# Side-chain replacements in a minibinder against the peroxide operon regulator

Target, the peroxide operon regulator: MERRNTKQRQLVLEVVRQHGGHISADEVYLKAREIDPSISRGTIYRNLKLLGQSGEIKQVRLPGADQFDVRTDRHDHLICKQCGRLVDVVLPYDEQLDRQLAAQSGCRIDSHQTLFDGLCPKCYARQNQKEEE

Starting minibinder: GYYDYPGFDVRAYQRVLDDMGITDRRTRRRLLRLFAGLFYILLNLDIELSDAETRRHLERAVAEAEDADADDKRAMRAYVDFLF

Here is the predicted structure of the unmutated complex.
């Protein structure tokens, strides 16, 4: 017999999958309520954690609010300081950075991720147009 | 820092504090720490608990918070209401 918590977990997963990109917990909540109006923010947060731990989605840690994505391959991000968009950055993982930091600090470095601050292509192009005017 | 817990949604906290009219920076920083503690408890409770059971655990944590005064506890209860 399927429990209510299992059905809610599937709903949360389906919302993340159907979004097709990065989605915040608040956006997941709003979309999930269209299907199950009784669902709470607490349920959303707990199921997002569980799905991230199981590897079914990826939790991207950001200052302010985490994002979630069905895409689980390792990649880096840029957050646009103007519009807040999260832009995927395609760079090879730099294992030498981990080794260098371990050697310099004496720490065991298990991994790293990089969050770049900058402007997305759209906002950068708009800024360049203003400077030319 | 106050933002150490994975998944902690600072924008949601700020909405709760803004709705309560709490503008003092020191007070907001203290409350964000208290809210982060409640969020940590929420995420670490048994997933099989119902919303009602989960809410009761958070309400107990608010009642038992020794470092929170009555005004802090009122804000913490508003955050629990926001979650459910």
């Amino acid at each position: 017999m399927e429990r209510r918590n299992t059905k809610q977990r599937q709903l949360v997963l389906e919302v993340v999958r159907q979004h097709g990109g990065h989605i915040s917990a608040d956006e997941v909540y709003l979309k999930a309520r269209e299907i199950d109006p009784s669902i709470s923010r607490g349920t959303i947060y707990r199921n997002l954690k569980l799905l991230g731990q199981s590897g079914e989605i990826k939790q991207v840690r950001l200052p302010g609010a985490d994002q979630f994505d069905v895409r689980t391959d390792r990649h880096d991000h840029l957050i646009c300081k103007q519009c807040g968009r999260l832009v995927d950055v395609v760079l090879p993982y730099d294992e030498q950075l981990d080794r260098q930091l371990a050697a310099q600090s004496g720490c065991r470095i298990d991994s790293h991720q990089t969050l770049f601050d900058g402007l997305c292509p759209k906002c950068y192009a708009r800024q360049n147009q203003k400077e030319e005017e | 820092g106050y933002y150490d817990y994975p998944g902690f949604d600072v924008r949601a906290y700020q909405r709760v504090l803004d709705d309560m009219g709490i503008t003092d920076r020191r007070t907001r920083r203290r409350l964000l720490r208290l809210f982060a503690g409640l969020f940590y408890i929420l995420l670490n409770l048994d997933i099989e608990l119902s919303d009602a059971e989960t809410r009761r655990h958070l309400e107990r944590a608010v009642a038992e918070a020794e470092d929170a005064d009555a005004d802090d506890k009122r804000a913490m209860r508003a955050y629990v209401d926001f979650l459910f």

All structures and outcomes here are predictions from a structural model, plausible but untested by experiment.

## The binder's C-terminus and first helix

The first variant, F84->L, was predicted to engage the target far less well than the starting design, which served as the initial baseline. The binder's terminal F84 had only grazed target S40 and G42, yet with leucine the complex could not be placed reliably. Such light contacts do not explain so large a loss.

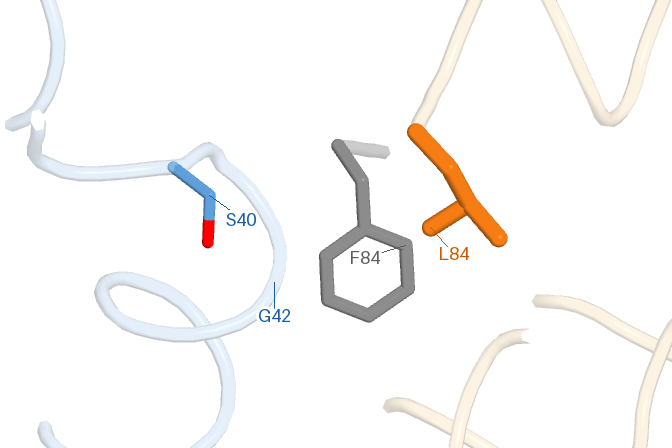
F84->L overlaid on the baseline pose, with the old side chain in gray, the new one in orange, and target S40 and G42 in blue. These views use one predicted model apiece and draw its polar contacts as dashes; only those that persist from model to model count as bonds in the text.

With A12->F, predicted binding was about the same. In binder helix 1, A12 had just reached target Y45, whereas phenylalanine packed against both Y45 and D26. The extra contact brought no clear benefit, so alanine stayed.

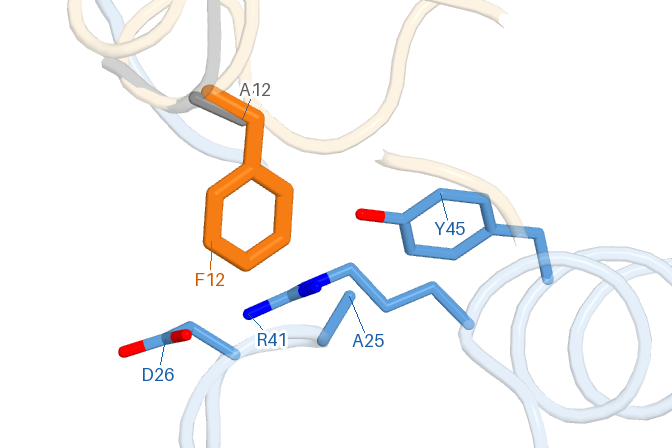
A12->F beside target A25, D26, R41 and Y45.

## Helices 2 and 3, opposite target Y45 and R46

According to the prediction, the L43->W variant bound far worse than the baseline. L43, in binder helix 2, had rested against target Y45, R46 and K49, with a backbone hydrogen bond to K49. Tryptophan gave no dependable pose, perhaps because its rigid double ring was too large for that space.

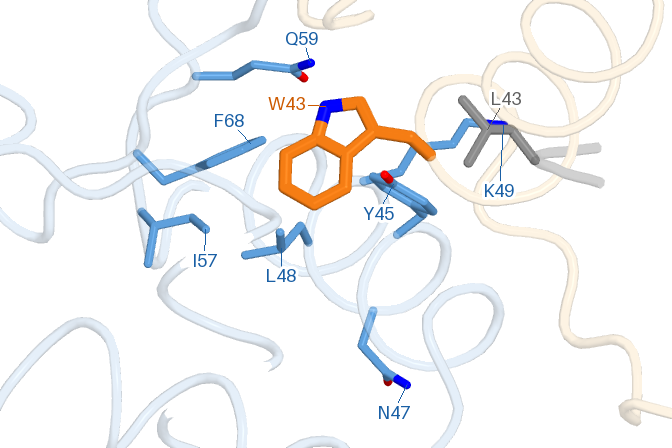
L43->W overlaid on the baseline pose, near target Y45, K49 and F68.

The L42->R/F84->H pair severely compromised computed affinity. Binder L42 had lain against target G42, Y45 and R46, while F84 brushed S40 and G42; the variant had no reliable binding mode. An arginine beside target R46 could be repelled, but position 84 had already proved sensitive, so neither replacement can be singled out.

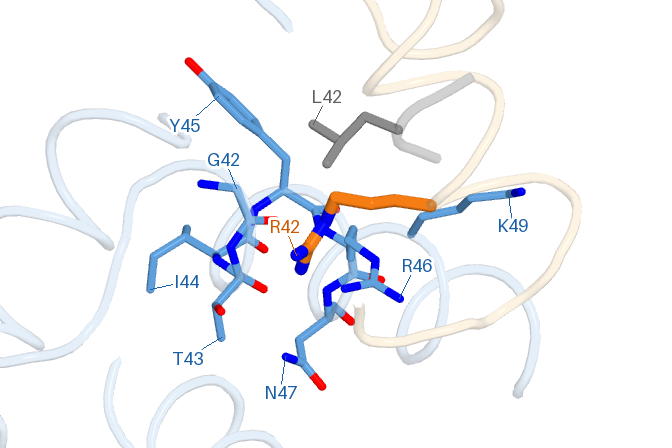
L42->R overlaid on the baseline pose, near target G42, Y45 and R46.

T54->V, compared with the baseline, was predicted to enhance affinity, and it was carried forward. In binder helix 3, T54 had hydrogen-bonded to target R46, which valine only skimmed. Valine is similar in size but has a methyl in place of the hydroxyl. The site may prefer a small nonpolar group, although the contacts alone do not account for the gain.

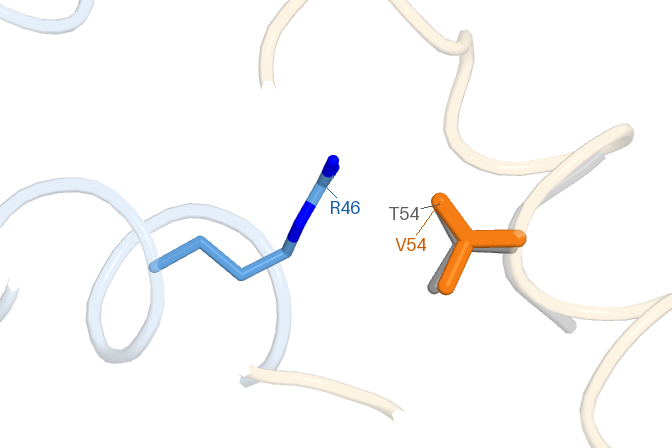
T54->V next to target R46.

## The N-terminal loop and the helical face

The F8->N variant was modelled as associating far less readily than the new baseline. There, binder loop residue F8 had packed against target A25, Y45, L48, Q59 and F68, with its backbone hydrogen-bonded to that of D66. Asparagine left no trustworthy pose, probably because a small polar amide is a poor partner for this largely hydrophobic patch.

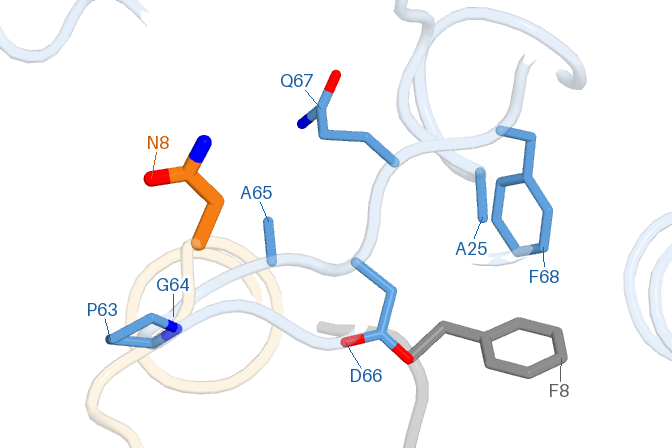
F8->N overlaid on the baseline pose, near target A25, D66 and F68.

The predicted effect of F82->Y was reduced target engagement. In binder helix 4, tyrosine retained phenylalanine's packing and backbone hydrogen bond with target R41 and added another hydrogen bond to it. However, the pose shifted, and binder F8 lost its packing against target A25, Y45 and L48. That distant cost may have outweighed the new bond.

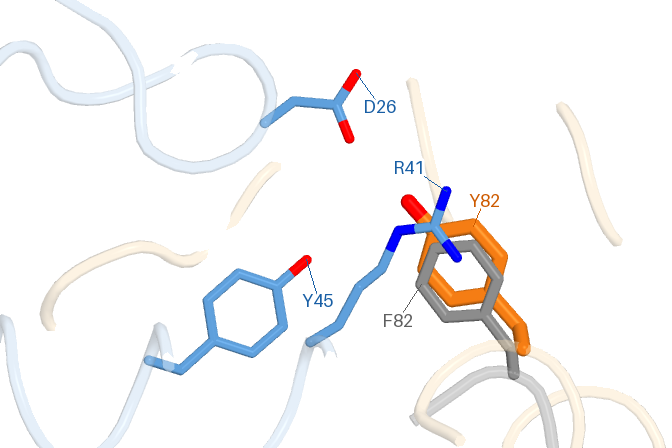
F82->Y with target D26, R41 and Y45.

With P6->R/L49->Q, predicted binding was enhanced, and this variant became the baseline. Binder P6 had by then no consistent target contact. Arginine formed a salt bridge with target D66 and a hydrogen bond to the L62 backbone, despite lying near the positive R61. In the loop after helix 2, binder Q49 kept leucine's backbone hydrogen bond to target R46. The new contacts make R6 a tempting explanation, but neither replacement was tested alone.

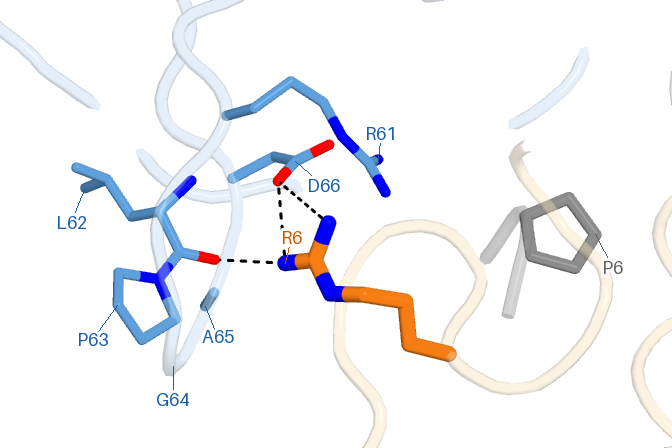
P6->R near target R61, L62 and D66, with the old binder overlaid on the new pose.

The model had the L42->H variant binding far worse than the baseline. Histidine still packed against target G42, Y45 and R46, and added hydrogen bonds to R46 and the G42 backbone. Meanwhile, binder Q49 lost its backbone bond to R46. A polar ring here may have disturbed the way the binder held that arginine.

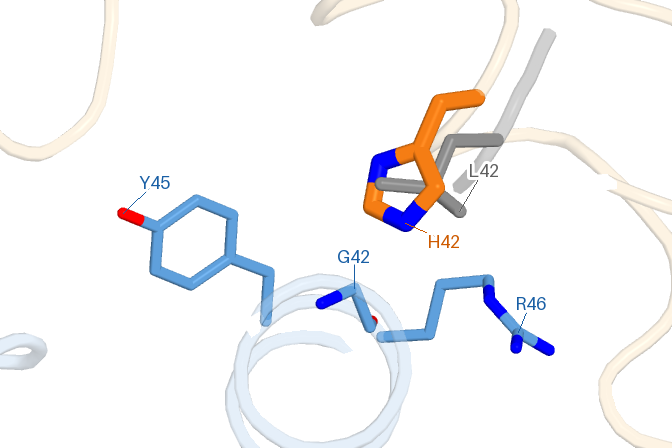
L42->H against target G42, Y45 and R46.

Together, R6->P/Q14->E/L43->M/Q49->L compromised predicted affinity. Binder P6 packed against target K49 and Q59 but gave up arginine's bonds to D66 and L62, and binder L49 lacked the backbone bond to target R46. M43 kept leucine's packing partners and gained a backbone bond to target K49, while position 14 stayed out of contact. Elsewhere, binder F8 left target A25, and binder D9 left A65 and approached the like-charged D26. Undoing the earlier pair plausibly contributed to the loss.

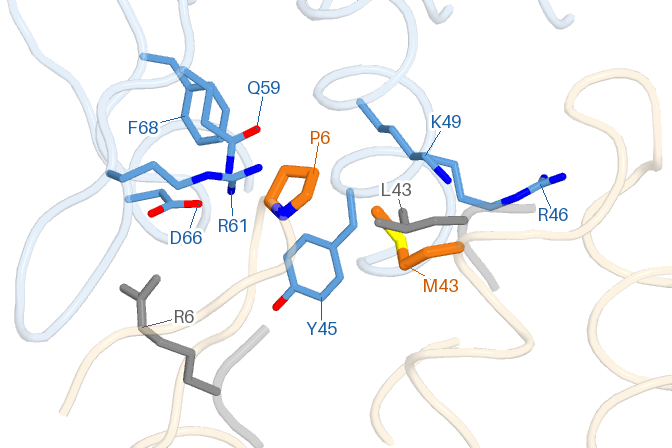
L43->M and R6->P with target Y45, R46, K49, Q59, R61 and D66.

## Helix 1 and the target loop around G64

R11->D was expected to leave affinity near that of the baseline, and was not adopted at this step. In binder helix 1, R11 had only brushed target G64 and A65. Aspartate packed against G64, and both it and binder V10 gained backbone hydrogen bonds to that glycine. Binder F8 lost contact with target A25, possibly offsetting those gains.

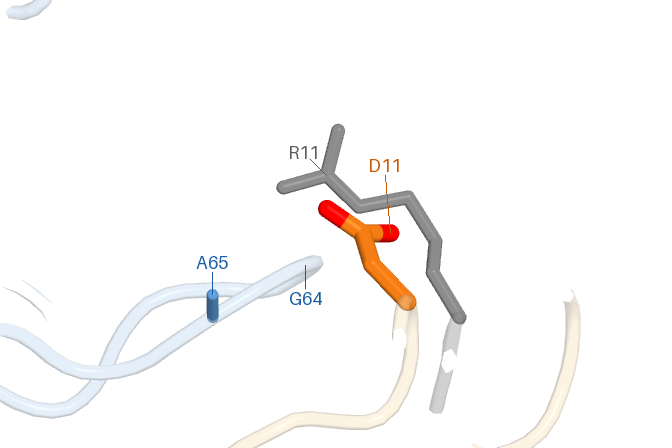
R11->D beside target G64 and A65.

The D18->N variant associated about as readily as the baseline in the model, and the baseline stood. Neither side chain at this helix 1 position made a lasting target contact, consistent with its charge mattering little.

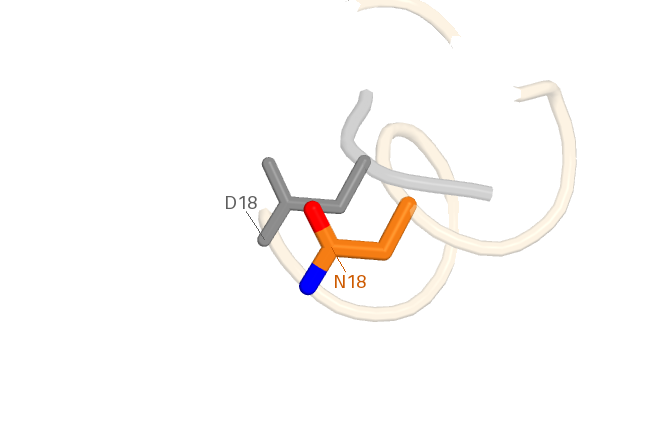
D18->N, with no target residue near enough to be drawn.

For V10->T/R11->N/D46->Y/Y79->I, computed target engagement was reduced. Binder positions 10 and 11 remained in glancing contact with the target's G64 loop. Binder Y46 lost aspartate's backbone bond to target R46, and I79 lost a faint contact with target Y45. Binder I47 gained a backbone bond to R46 and replaced L43 against target K49, while binder D51 formed a salt bridge with R46. The rearrangement apparently did not compensate, though no single replacement can be blamed.

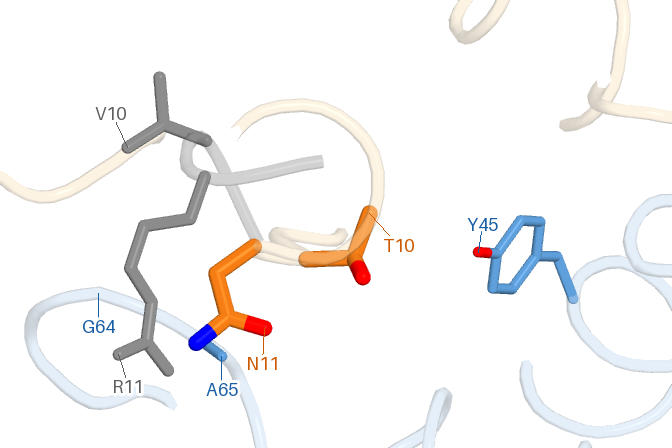
R11->N and V10->T with target Y45, G64 and A65.

With F8->L/R11->D/D18->N/D69->T, predicted binding improved, and all four replacements entered the baseline. Binder L8 kept the backbone bond to target D66 and packed against Y45, D66 and F68, no longer reaching A25 or L48. Binder V10 and D11 both bonded to the target G64 backbone, with D11 also lying against G64 and A65. Binder D9 traded target A65 for packing and a hydrogen bond with Y45. Positions 18 and 69 had no stable contacts before or after.

Since R11->D and D18->N had each been neutral alone, the gain presumably involved the other replacements or the combination. One possibility is that leucine, smaller but still hydrophobic, let the neighboring backbone settle against the target.

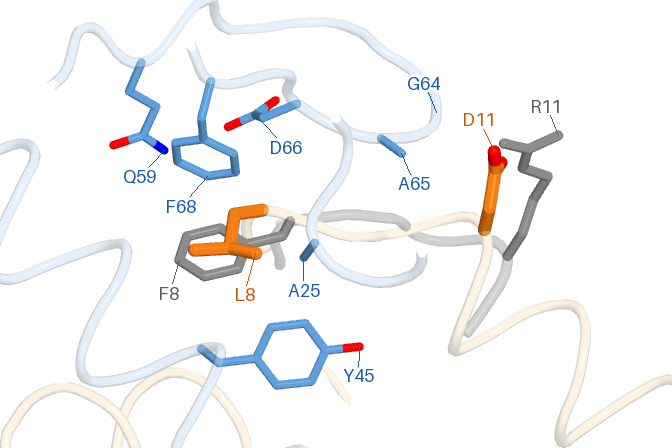
F8->L and R11->D with target Y45, G64, A65, D66 and F68.

## Positions 9 and 10 and the central helices

By prediction, the V10->M/F39->I/L45->E/D51->T variant bound far worse than the baseline. Binder V10 had contacted target G64, F39 had packed against Y45, the L45 backbone had bonded to R46, and D51 had hydrogen-bonded to S40 and T43. With all of these altered, no convincing pose emerged, and their individual costs could not be separated.

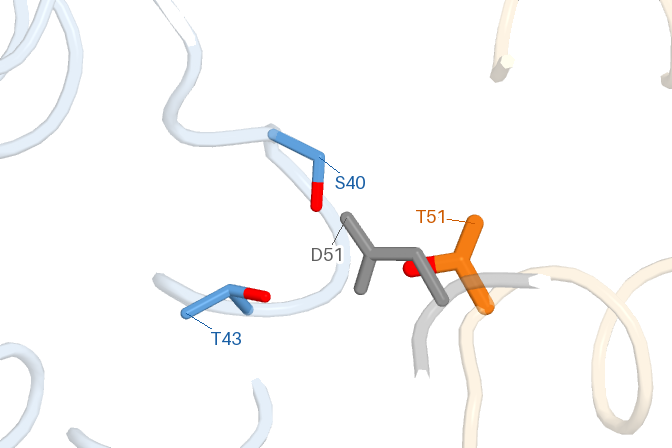
D51->T overlaid on the baseline pose, beside target S40 and T43.

The V10->A replacement weakened modelled affinity. Alanine preserved the backbone hydrogen bond to target G64 but lost valine's packing there, suggesting that side-chain bulk mattered too. At target N5, a hydrogen bond from binder E48 gave way to packing by I47.

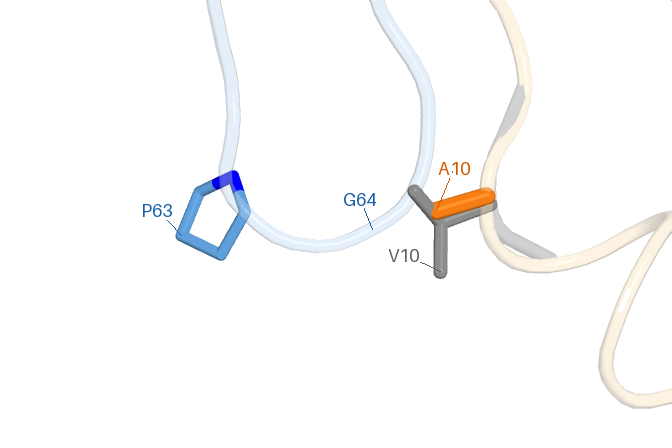
V10->A beside target P63 and G64.

D9->L/V54->L, set against the baseline, was predicted to reduce affinity sharply. Binder L9 lost aspartate's hydrogen bond and packing with target Y45, and the backbone bonds from binder L8, V10 and D11 to target D66 and G64 all disappeared. Binder L54 packed more fully against target R46 than valine had, and L43 gained a backbone bond to K49. Release of the 8–11 segment is a likely cause, although either replacement could have contributed.

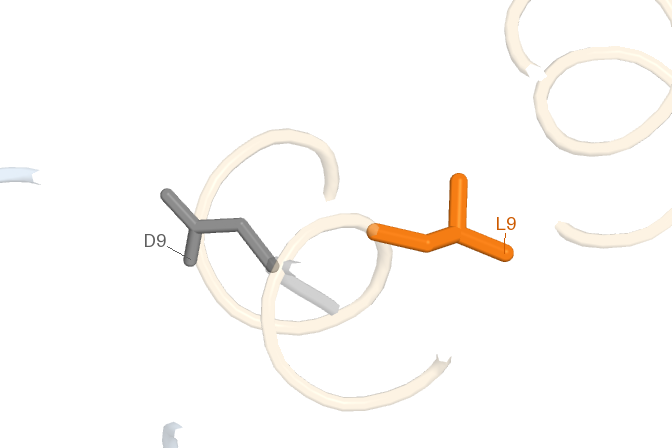
D9->L, with the old binder overlaid on the new pose and no target residue near enough to be drawn.

## The whole interface

The best design carried P6->R/F8->L/R11->D/D18->N/L49->Q/T54->V/D69->T. It had a confidently modelled interface and was predicted to bind far better than the start.

Its sequence: GYYDYRGLDVDAYQRVLNDMGITDRRTRRRLLRLFAGLFYILLNLDIEQSDAEVRRHLERAVAEAEDATADDKRAMRAYVDFLF

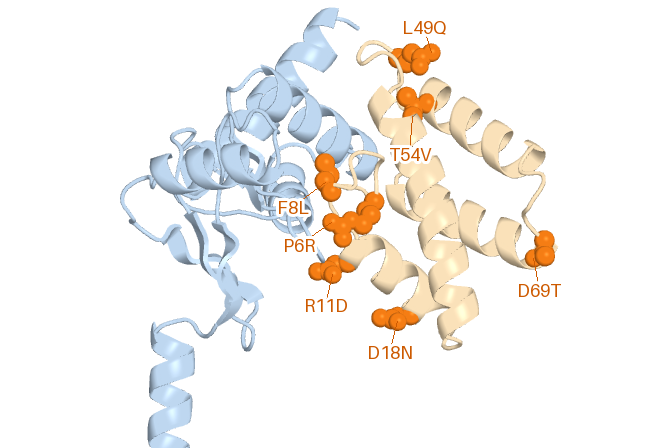
The final complex, with the target in pale blue, the binder in pale orange, and side chains that differ from the start as orange spheres.

The predictions favor hydrophobic cover around target Y45, supplied by binder L8, F39, L42, L43 and L83. They also favor surrounding target R46 with backbone hydrogen bonds, here from binder positions 42, 45, 46 and 49, with valine preferred to threonine nearby at 54.

Along the target's G64–D66 loop, the favored arrangement pairs backbone with backbone through binder positions 8, 10 and 11, with valine's bulk at 10 and D9 bonding to target Y45. Polar groups complete the interface: binder R15 pairs with target D26, D51 with S40 and T43, and I47 and E48 with N5, while the F82 and L83 backbones hold target R41 and G42. R6 arrived in a favorable pair, but its salt bridge was not among the final contacts.

The predictions argue against asparagine at binder position 8, alanine at 10, histidine at 42, tryptophan at 43, tyrosine at 82 and leucine at 84. Above all, they favor preserving the existing packing and backbone bonds over adding a local hydrogen bond that disrupts them.